# Side-chain changes in a minibinder against a DNA transformation protein

The target was a DNA transformation protein from Gammaproteobacteria, or possibly one domain of it. The site lay mostly on strands and loops, where aromatic and aliphatic side chains were flanked by basic ones.

Target sequence: MLHSLNEVDFTERVLQLIPGADRVQLRRMFGGVGLFEHNAMFAIAVNDQLYLKADATTRTEFERRGLERFHYDTNDQSLTLDFYHAPAEVFRHNRDMALWVNRARAAAFRGKTNAANH

Starting 88-residue minibinder: SLKKSLKKLLKPIKEAKNDEEAANFFEKFLKKLKIKLKKKEKKGDGEAKTIKIILKPLKQLYKYFKKGELSIKELIDILEEIIESVED

Predicted starting complex, target first:
């Protein structure tokens, strides 16, 4: 459970902007909040930043924009996951939030489908 | 390799009959990882740094799973993400 409304202020704003927010489960992790749907994490909200799940199909879209990969720092090294900073336009235009979040959902779903088949 | 060791951990968790069994397998793996970290640190093995990086999030996942704040399917998804981030 999240302990503070201030810690969830940003996450609640994200949920207000994404389609199908009622299907999203929030779980604490990586110093922030993981956004899950159908038991797969498609986004991470941490330090007022949104990071979106990528995979081989979508990674180039983030990299072309110079969007940074998510790092969870421990000591003098960092854990890097296949999540990228959301482009700024997702907070300016509902259409852009929907596009990029649904892209992240699809990447998370593809990962589950591939794992299940093995 | 470390990635292979982590995949070996994941397999029993995926096949666990219930949350208690999954938690027991995960707890045992955490103990083995701590021992492996100490051995690798003494040898100056670069794998020690990788183990340190993943150990904290793994301990947090174990804690949340035991408290019922994370389902086994969600746990498996996060573990797979961490495993794939580890270099061969």
């Amino acid at each position: 459970m999240l302990h503070s409304l201030n810690e969830v202020d940003f996450t609640e704003r994200v949920l207000q902007l994404i389609p199908g927010a009622d299907r999203v489960q929030l779980r604490r992790m990586f110093g922030g909040v993981g956004l899950f749907e159908h038991n797969a994490m498609f986004a991470i909200a941490v330090n007022d930043q949104l990071y979106l799940k990528a995979d081989a199909t979508t990674r180039t879209e983030f990299e072309r924009r110079g969007l940074e990969r998510f790092h969870y720092d421990t000591n003098d090294q960092s854990l890097t996951l296949d999540f990228y900073h959301a482009p700024a336009e997702v907070f300016r235009h509902n259409r852009d939030m929907a596009l990029w979040v649904n892209r992240a959902r699809a990447a998370a779903f593809r990962g589950k489908t591939n794992a299940a088949n093995h | 390799s470390l990635k292979k060791s982590l995949k070996k951990l994941l397999k029993p968790i995926k096949e666990a009959k219930n949350d208690e069994e999954a938690a027991n397998f995960f707890e045992k793996f955490l103990k083995k990882l701590k021992i492996k970290l100490k051995k690798k640190e003494k040898k100056g093995d670069g794998e020690a740094k990788t183990i340190k990086i993943i150990l904290k999030p793994l301990k947090q996942l174990y804690k949340y799973f035991k408290k019922g704040e994370l389902s086994i399917k969600e746990l498996i998804d996060i573990l797979e993400e961490i495993i794939e981030s580890v270099e061969d």

All structures and binding outcomes here came from computation, not measurement.

The binder initially used helices 3 and 4 and their connecting loop. Its Pro57, Ile78 and Ile82 gathered around target Phe30, while its Glu69, Glu74, Asp77 and Glu81 formed salt bridges with target Arg28, Arg27, Lys112 and Lys53, respectively. Each variant was built on and compared with the incumbent, the best design so far, and was carried forward only where stated.

## D77E + E81Y

D77E + E81Y was predicted to be very harmful. In helix 4, binder Asp77 and Glu81 had each paired with a target lysine and hydrogen-bonded to the target backbone. The variant had no reliable placement. A longer acid or a bulky ring may have fitted poorly, but their effects could not be separated.

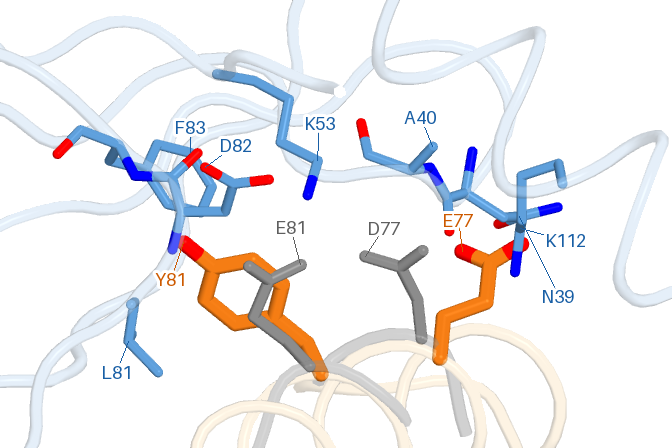
D77E + E81Y laid onto the earlier pose near target Lys53 and Lys112, with old side chains gray, new ones orange and target residues blue. Each close-up shows one of several predicted models, with close polar atoms joined by dashes; a bond that most other predictions lack is treated as absent in the text.

## K52E + E69Y

Predicted affinity was far lower with K52E + E69Y, and no dependable pose emerged. Binder Lys52 in helix 3 had made no lasting contact, whereas loop residue Glu69 had paired with target Arg28. Losing that salt bridge was a plausible, unproven cause.

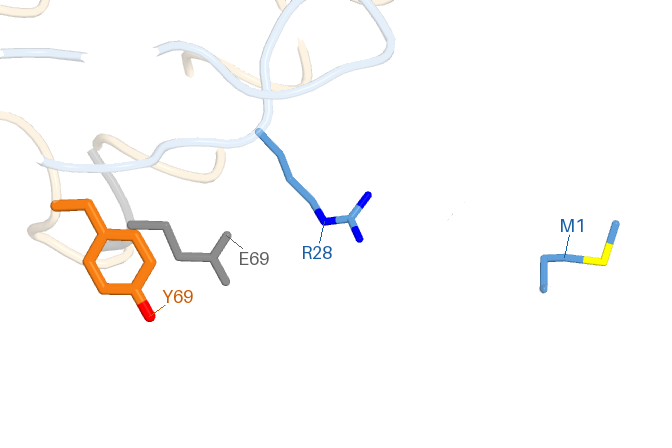
E69Y with target Met1 and Arg28.

## I53V + D77N

I53V + D77N was predicted to be helpful and became the incumbent. In helix 3, the smaller binder Val53 still met target Gln77, Ser78 and Leu79. Binder Asn77 gave up the salt bridge to target Lys112, kept the hydrogen bond to the Met41 backbone and lay against Asn39 and Ala40. A neutral amide may have suited this spot because it can hydrogen-bond without burying a charge, though neither change was tested alone.

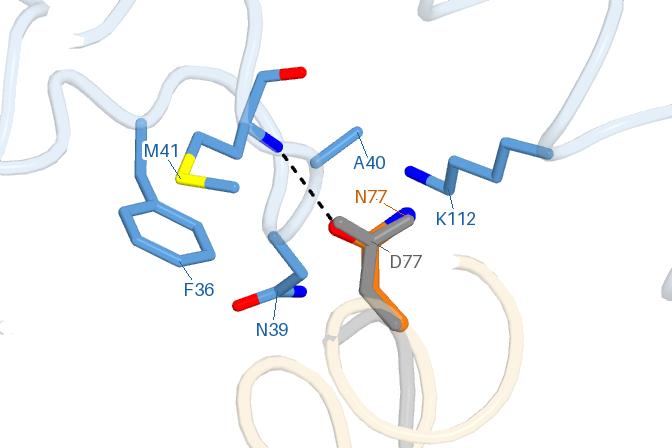
D77N among target Asn39, Ala40, Met41 and Lys112.

## P57S + E69D

P57S + E69D was predicted to destabilize the complex severely, leaving its arrangement uncertain. Binder Pro57 in helix 3 had rested against target Phe30, Tyr72 and Leu79, a nonpolar setting probably ill suited to serine. Binder Glu69, which only grazed target Arg27 and Arg28 in this incumbent, could also have been responsible.

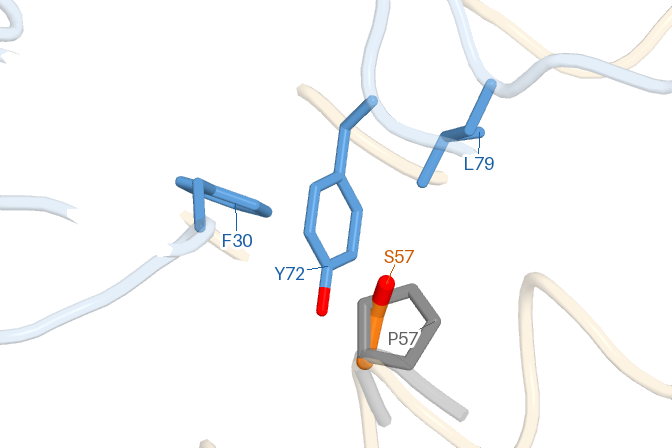
P57S beside target Phe30, Tyr72 and Leu79.

## E74Q + I82W

E74Q + I82W was expected to give a much weaker binder, and no convincing pose was found. In helix 4, glutamine removed the charge that binder Glu74 had offered target Arg27. Tryptophan added considerable bulk where binder Ile82 had met target Phe30 and Leu79. Either could have mattered.

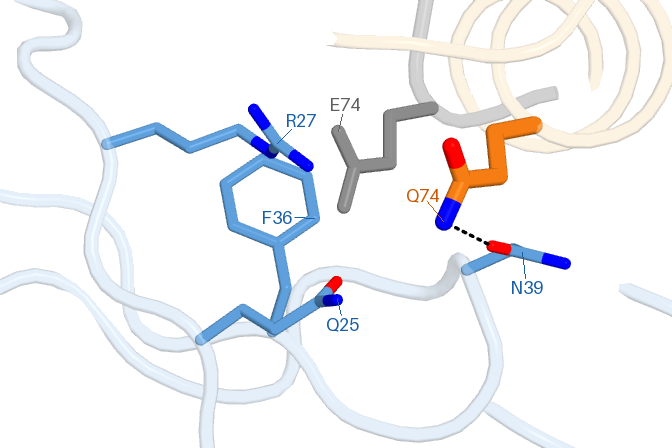
E74Q near target Arg27, Phe36 and Asn39.

## I82A

I82A alone was predicted to be very harmful, with no reliable placement on the target. A methyl group presumably could not fill the space that binder isoleucine had occupied against target Phe30 and Leu79, suggesting that this hydrophobic contact helped anchor helix 4.

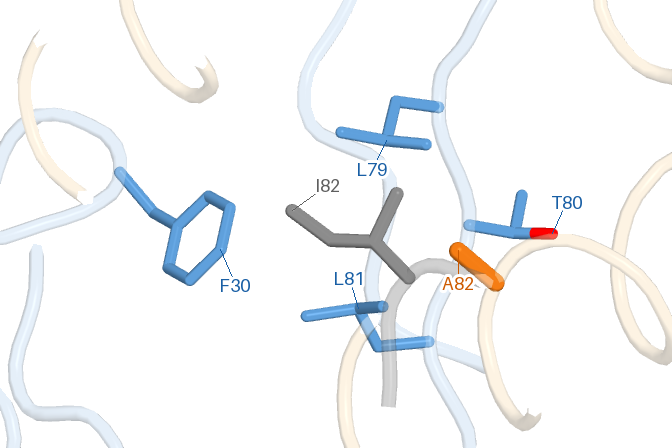
I82A facing target Phe30, Leu79 and Leu81.

## E69D

By itself, E69D was expected to hurt greatly. Binder Glu69 had only brushed target Arg27 and Arg28, while Asp69 made a backbone hydrogen bond with Arg27. Binder Ser71 gained a hydrogen bond to target Asn39, but binder Glu74 stopped packing against target Arg27. These modest shifts did not explain so large a penalty, though retaining the charge was evidently insufficient.

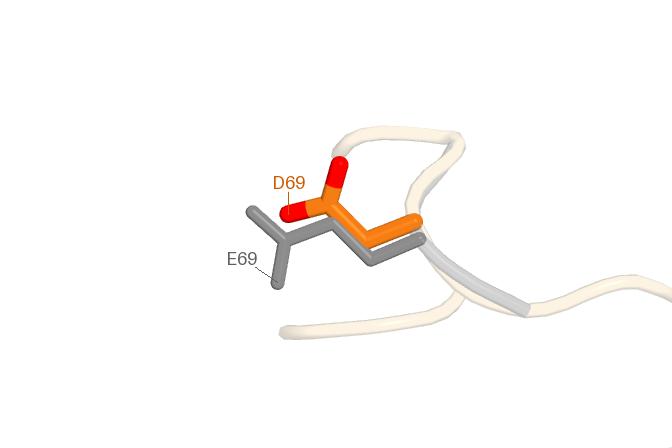
E69D, with the old binder laid onto the new pose and no target residue close enough to draw.

## Y64R + E69V

With Y64R + E69V, predicted affinity was much lower and the pose was unresolved. Binder Tyr64 in helix 3 had leaned on target Arg28. Placing an arginine there while removing the nearby loop acid probably made the binder less welcoming to that positive charge.

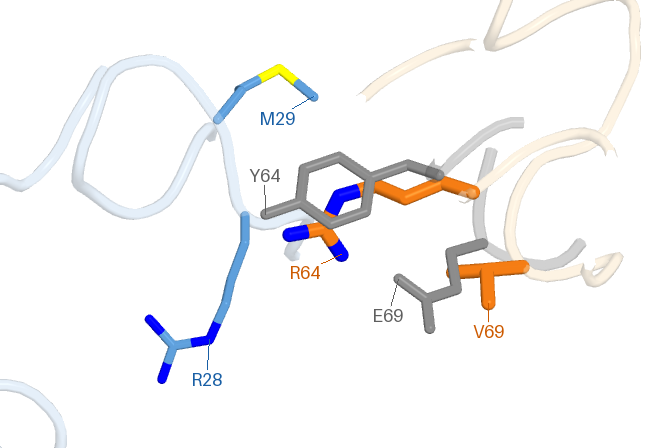
Y64R + E69V near target Arg28 and Met29.

## V53Q + Y64D

V53Q + Y64D was predicted to be harmless, but no improvement. Binder Gln53 kept target Gln77 and Ser78 but lost Leu79, and binder Asp64 scarcely reached target Arg28. Elsewhere, the binder gained contacts with target Met41 and Ala115, while its Pro57 left target Phe30 and its Leu70 left target Arg27. Gains and losses may have cancelled.

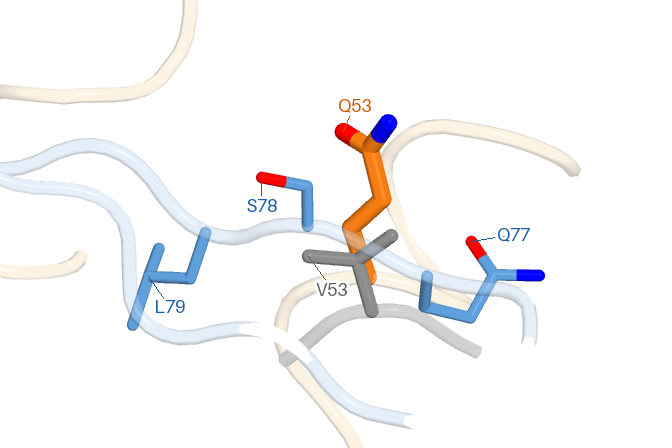
V53Q alongside target Gln77, Ser78 and Leu79.

## P57I

P57I was predicted to stabilize the complex and became the incumbent. Binder Ile57 retained target Phe30 and Tyr72 but not Leu79. Binder Val53 also lost target Leu79, and binder Ile82 lost target Phe30, so additional contacts were not the explanation. Isoleucine may have fitted the aromatic rings better, or helped helix 3 by restoring the backbone hydrogen-bond donor that proline lacks.

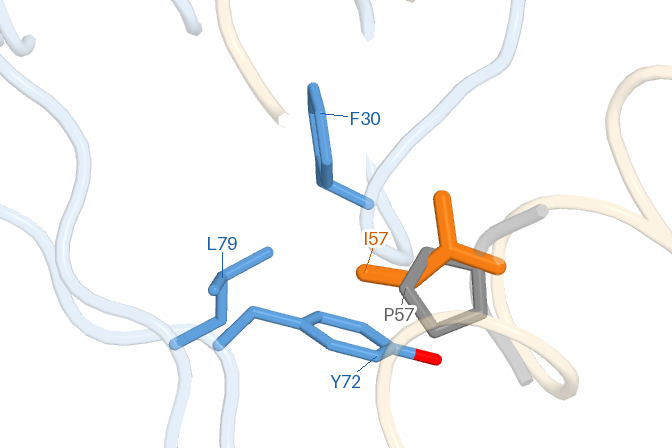
P57I with target Phe30, Tyr72 and Leu79.

## K49E

Predicted affinity was lower with K49E. In helix 3, binder Lys49 had formed a salt bridge with target Asp76 and touched Gln77. Glutamate kept only the latter contact, and binder Val53 picked up target Tyr72. Replacing an attractive charge pair with neighboring acids was the likely cost.

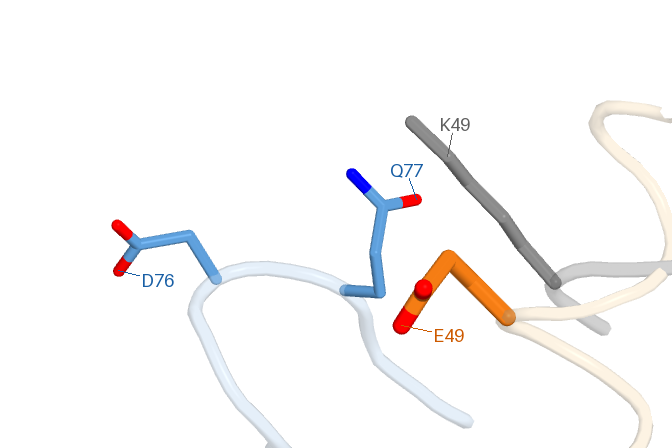
K49E near target Asp76 and Gln77.

## S71T + I82P

S71T + I82P was expected to hurt badly. In the binder loop, Thr71 lost serine's faint contact with target Asn39. Binder Pro82 touched target Phe30, Leu79 and Leu81, where isoleucine had touched only Leu79, but the pose moved. Binder Val53 gained neighbors, while binder Tyr64, Lys73 and Glu74 lost packing against target Arg28, Asn39 and Arg27, respectively. Proline may have distorted helix 4.

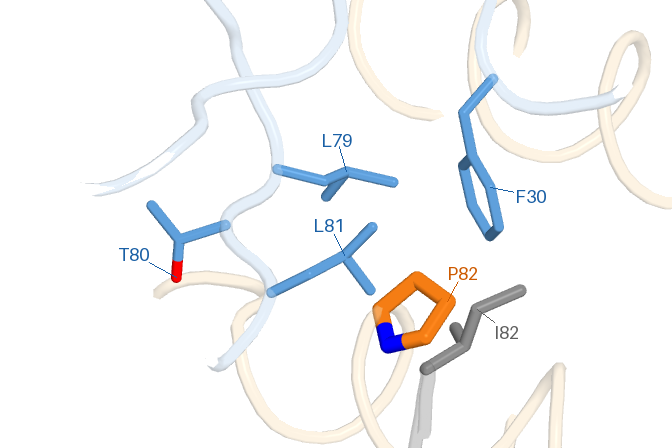
I82P among target Phe30, Leu79 and Leu81.

## K49R + E74D

K49R + E74D was predicted to destabilize the complex greatly, and no trustworthy pose remained. Both changes preserved charge. Binder Lys49 had paired with target Asp76, and binder Glu74 with target Arg27 while lying against Phe36 and Asn39. Aspartate may have been too short for that role, although arginine's different shape could have contributed.

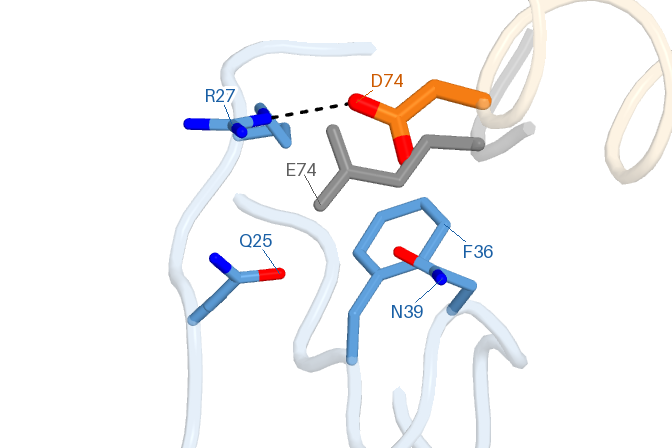
E74D near target Arg27, Phe36 and Asn39.

## Q60L + S85T

Q60L + S85T was expected to yield a far weaker binder. In helix 3, binder Leu60 lost glutamine's marginal contact with target Tyr72. In helix 4, binder Thr85 kept target Leu81 and added packing and a backbone hydrogen bond at target Thr80. However, binder Asn77 lost target Asn39 and binder Glu81 lost target Phe83, hinting that the helix sat less well.

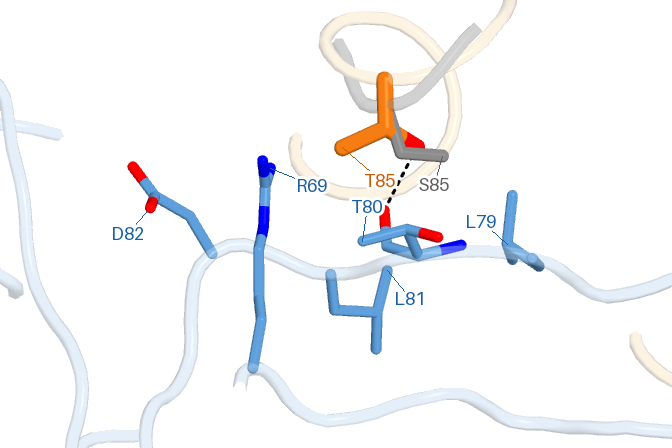
S85T beside target Thr80 and Leu81.

## N77L + I78L

N77L + I78L was predicted to be very harmful. Binder Leu77 touched target Asn39, Ala40 and Lys112 but lost the hydrogen bond to the Met41 backbone. Next along helix 4, binder Leu78 kept target Met29, Phe30 and Phe36 and added Met41. The extra packing may not have compensated for an unsatisfied backbone group, though neither change was isolated.

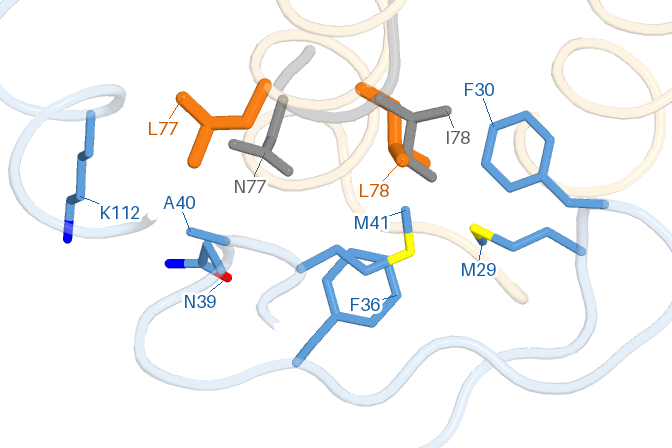
N77L + I78L against target Met29, Phe30, Phe36, Ala40 and Met41.

## I78V + E81I

Predicted affinity was higher with I78V + E81I, which became the incumbent. Binder Val78 still contacted target Met29, Phe30 and Phe36. Binder Ile81 surrendered the salt bridge to target Lys53, kept Phe83 and added Met41 and Leu81. In helix 3, binder Val53 gained target Tyr72 and binder Leu61 gained target Met29. Together, the changes probably made a more continuous hydrophobic interface.

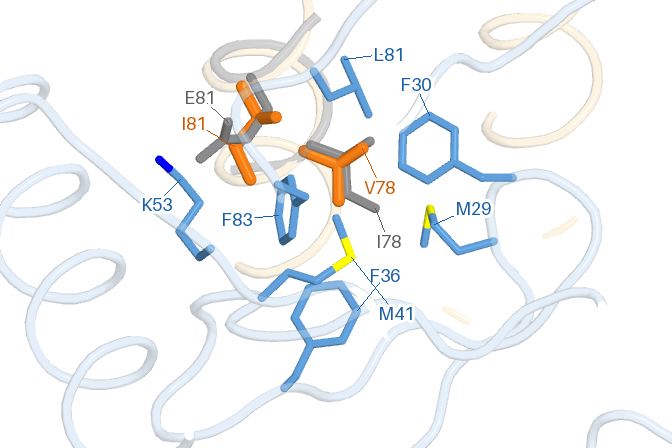
I78V + E81I among target Phe30, Phe36, Met41, Lys53, Leu81 and Phe83.

## I57E + I82W

I57E + I82W was predicted to destabilize the complex markedly. Binder Glu57 kept target Tyr72 but lost Phe30, while binder Trp82 kept target Phe30 and added Leu81. Binder Lys49, Lys56 and Val78 lost target Gln77, Thr74 and Phe30, respectively. A charge beside aromatic rings, an oversized side chain, or both may have disrupted the packing.

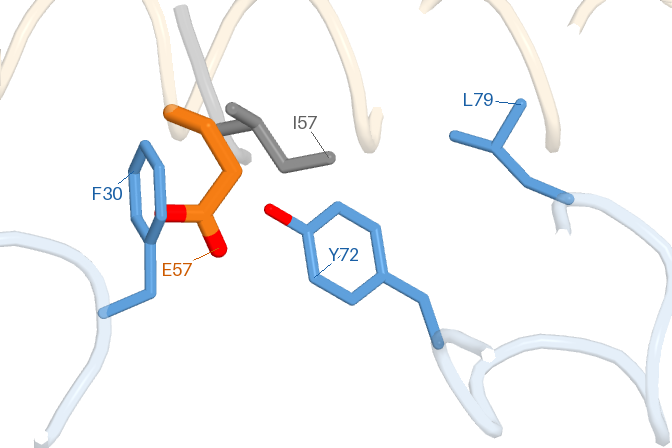
I57E facing target Phe30, Tyr72 and Leu79.

## K56I + S85A

K56I + S85A left predicted affinity essentially unchanged, and the incumbent stayed. In helix 3, binder Ile56 touched target Thr74 as lysine had. Binder Ala85 kept target Leu81 and added Leu79. Preserving the existing contacts may explain why the pair was tolerated.

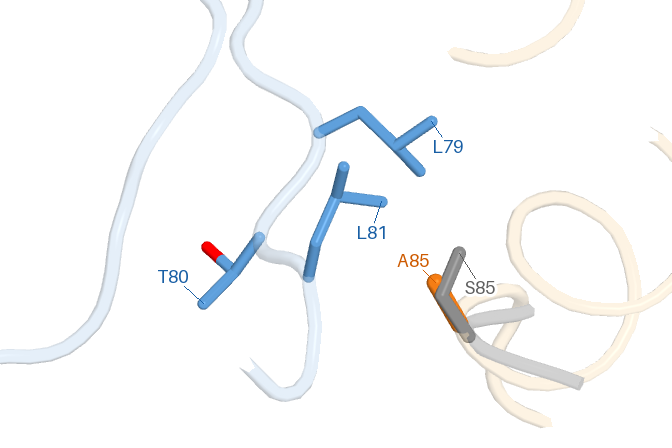
S85A near target Leu79 and Leu81.

## K36D + E41Q

K36D + E41Q was predicted to be harmless and brought no gain. Both binder positions lay in helix 2 and had no persistent target contact before or after, which probably explained why their charges mattered little.

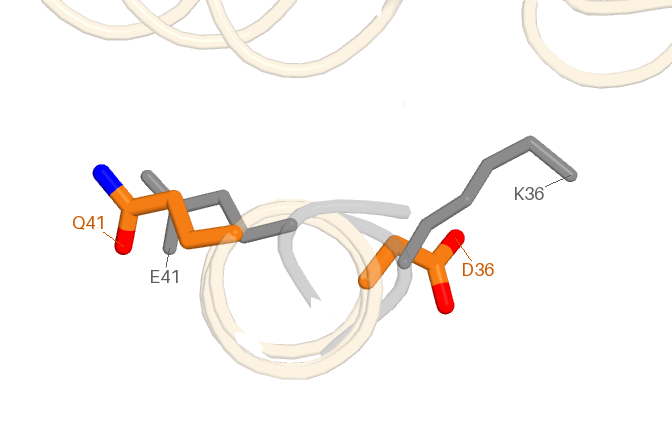
K36D + E41Q, with no target residue near enough to draw.

## The final design

The best design carried I53V + P57I + D77N + I78V + E81I. It was expected to be a much stronger binder than the start, and its interface was modelled with confidence.

Final sequence: SLKKSLKKLLKPIKEAKNDEEAANFFEKFLKKLKIKLKKKEKKGDGEAKTIKVILKILKQLYKYFKKGELSIKELINVLEIIIESVED

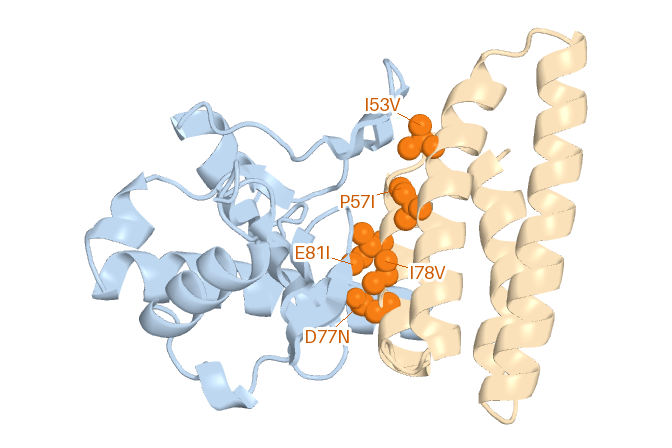
The final complex, with the target pale blue, the binder pale orange and side chains differing from the start as orange spheres.

## What the target wanted

The predictions favored a hydrophobic center of medium-sized, branched side chains. Binder Ile57, Val78 and Ile82 surrounded target Phe30, and binder Ile81 covered target Met41, Leu81 and Phe83, with binder Val53 and Leu61 extending the packing. Binder position 82 was sensitive: alanine alone was predicted to be very harmful, as was every pair containing tryptophan or proline there.

Around that center, the predictions favored specific polar groups: binder Asn77 for the target Met41 backbone, binder Glu74 and Glu69 for target Arg27 and Arg28, and binder Lys49 near target Asp76. Single changes supported the choices at positions 49 and 69, while those at 74 and 77 rested on paired changes.

The predictions argued against shortening the binder's Glu69 or Glu74, placing an acid at its position 49, and making its position 57 polar or 77 hydrophobic, although several of these came only in pairs. They favored fit over added contacts, and tolerated trading the salt bridges to target Lys53 and Lys112 for neutral side chains suited to their surroundings.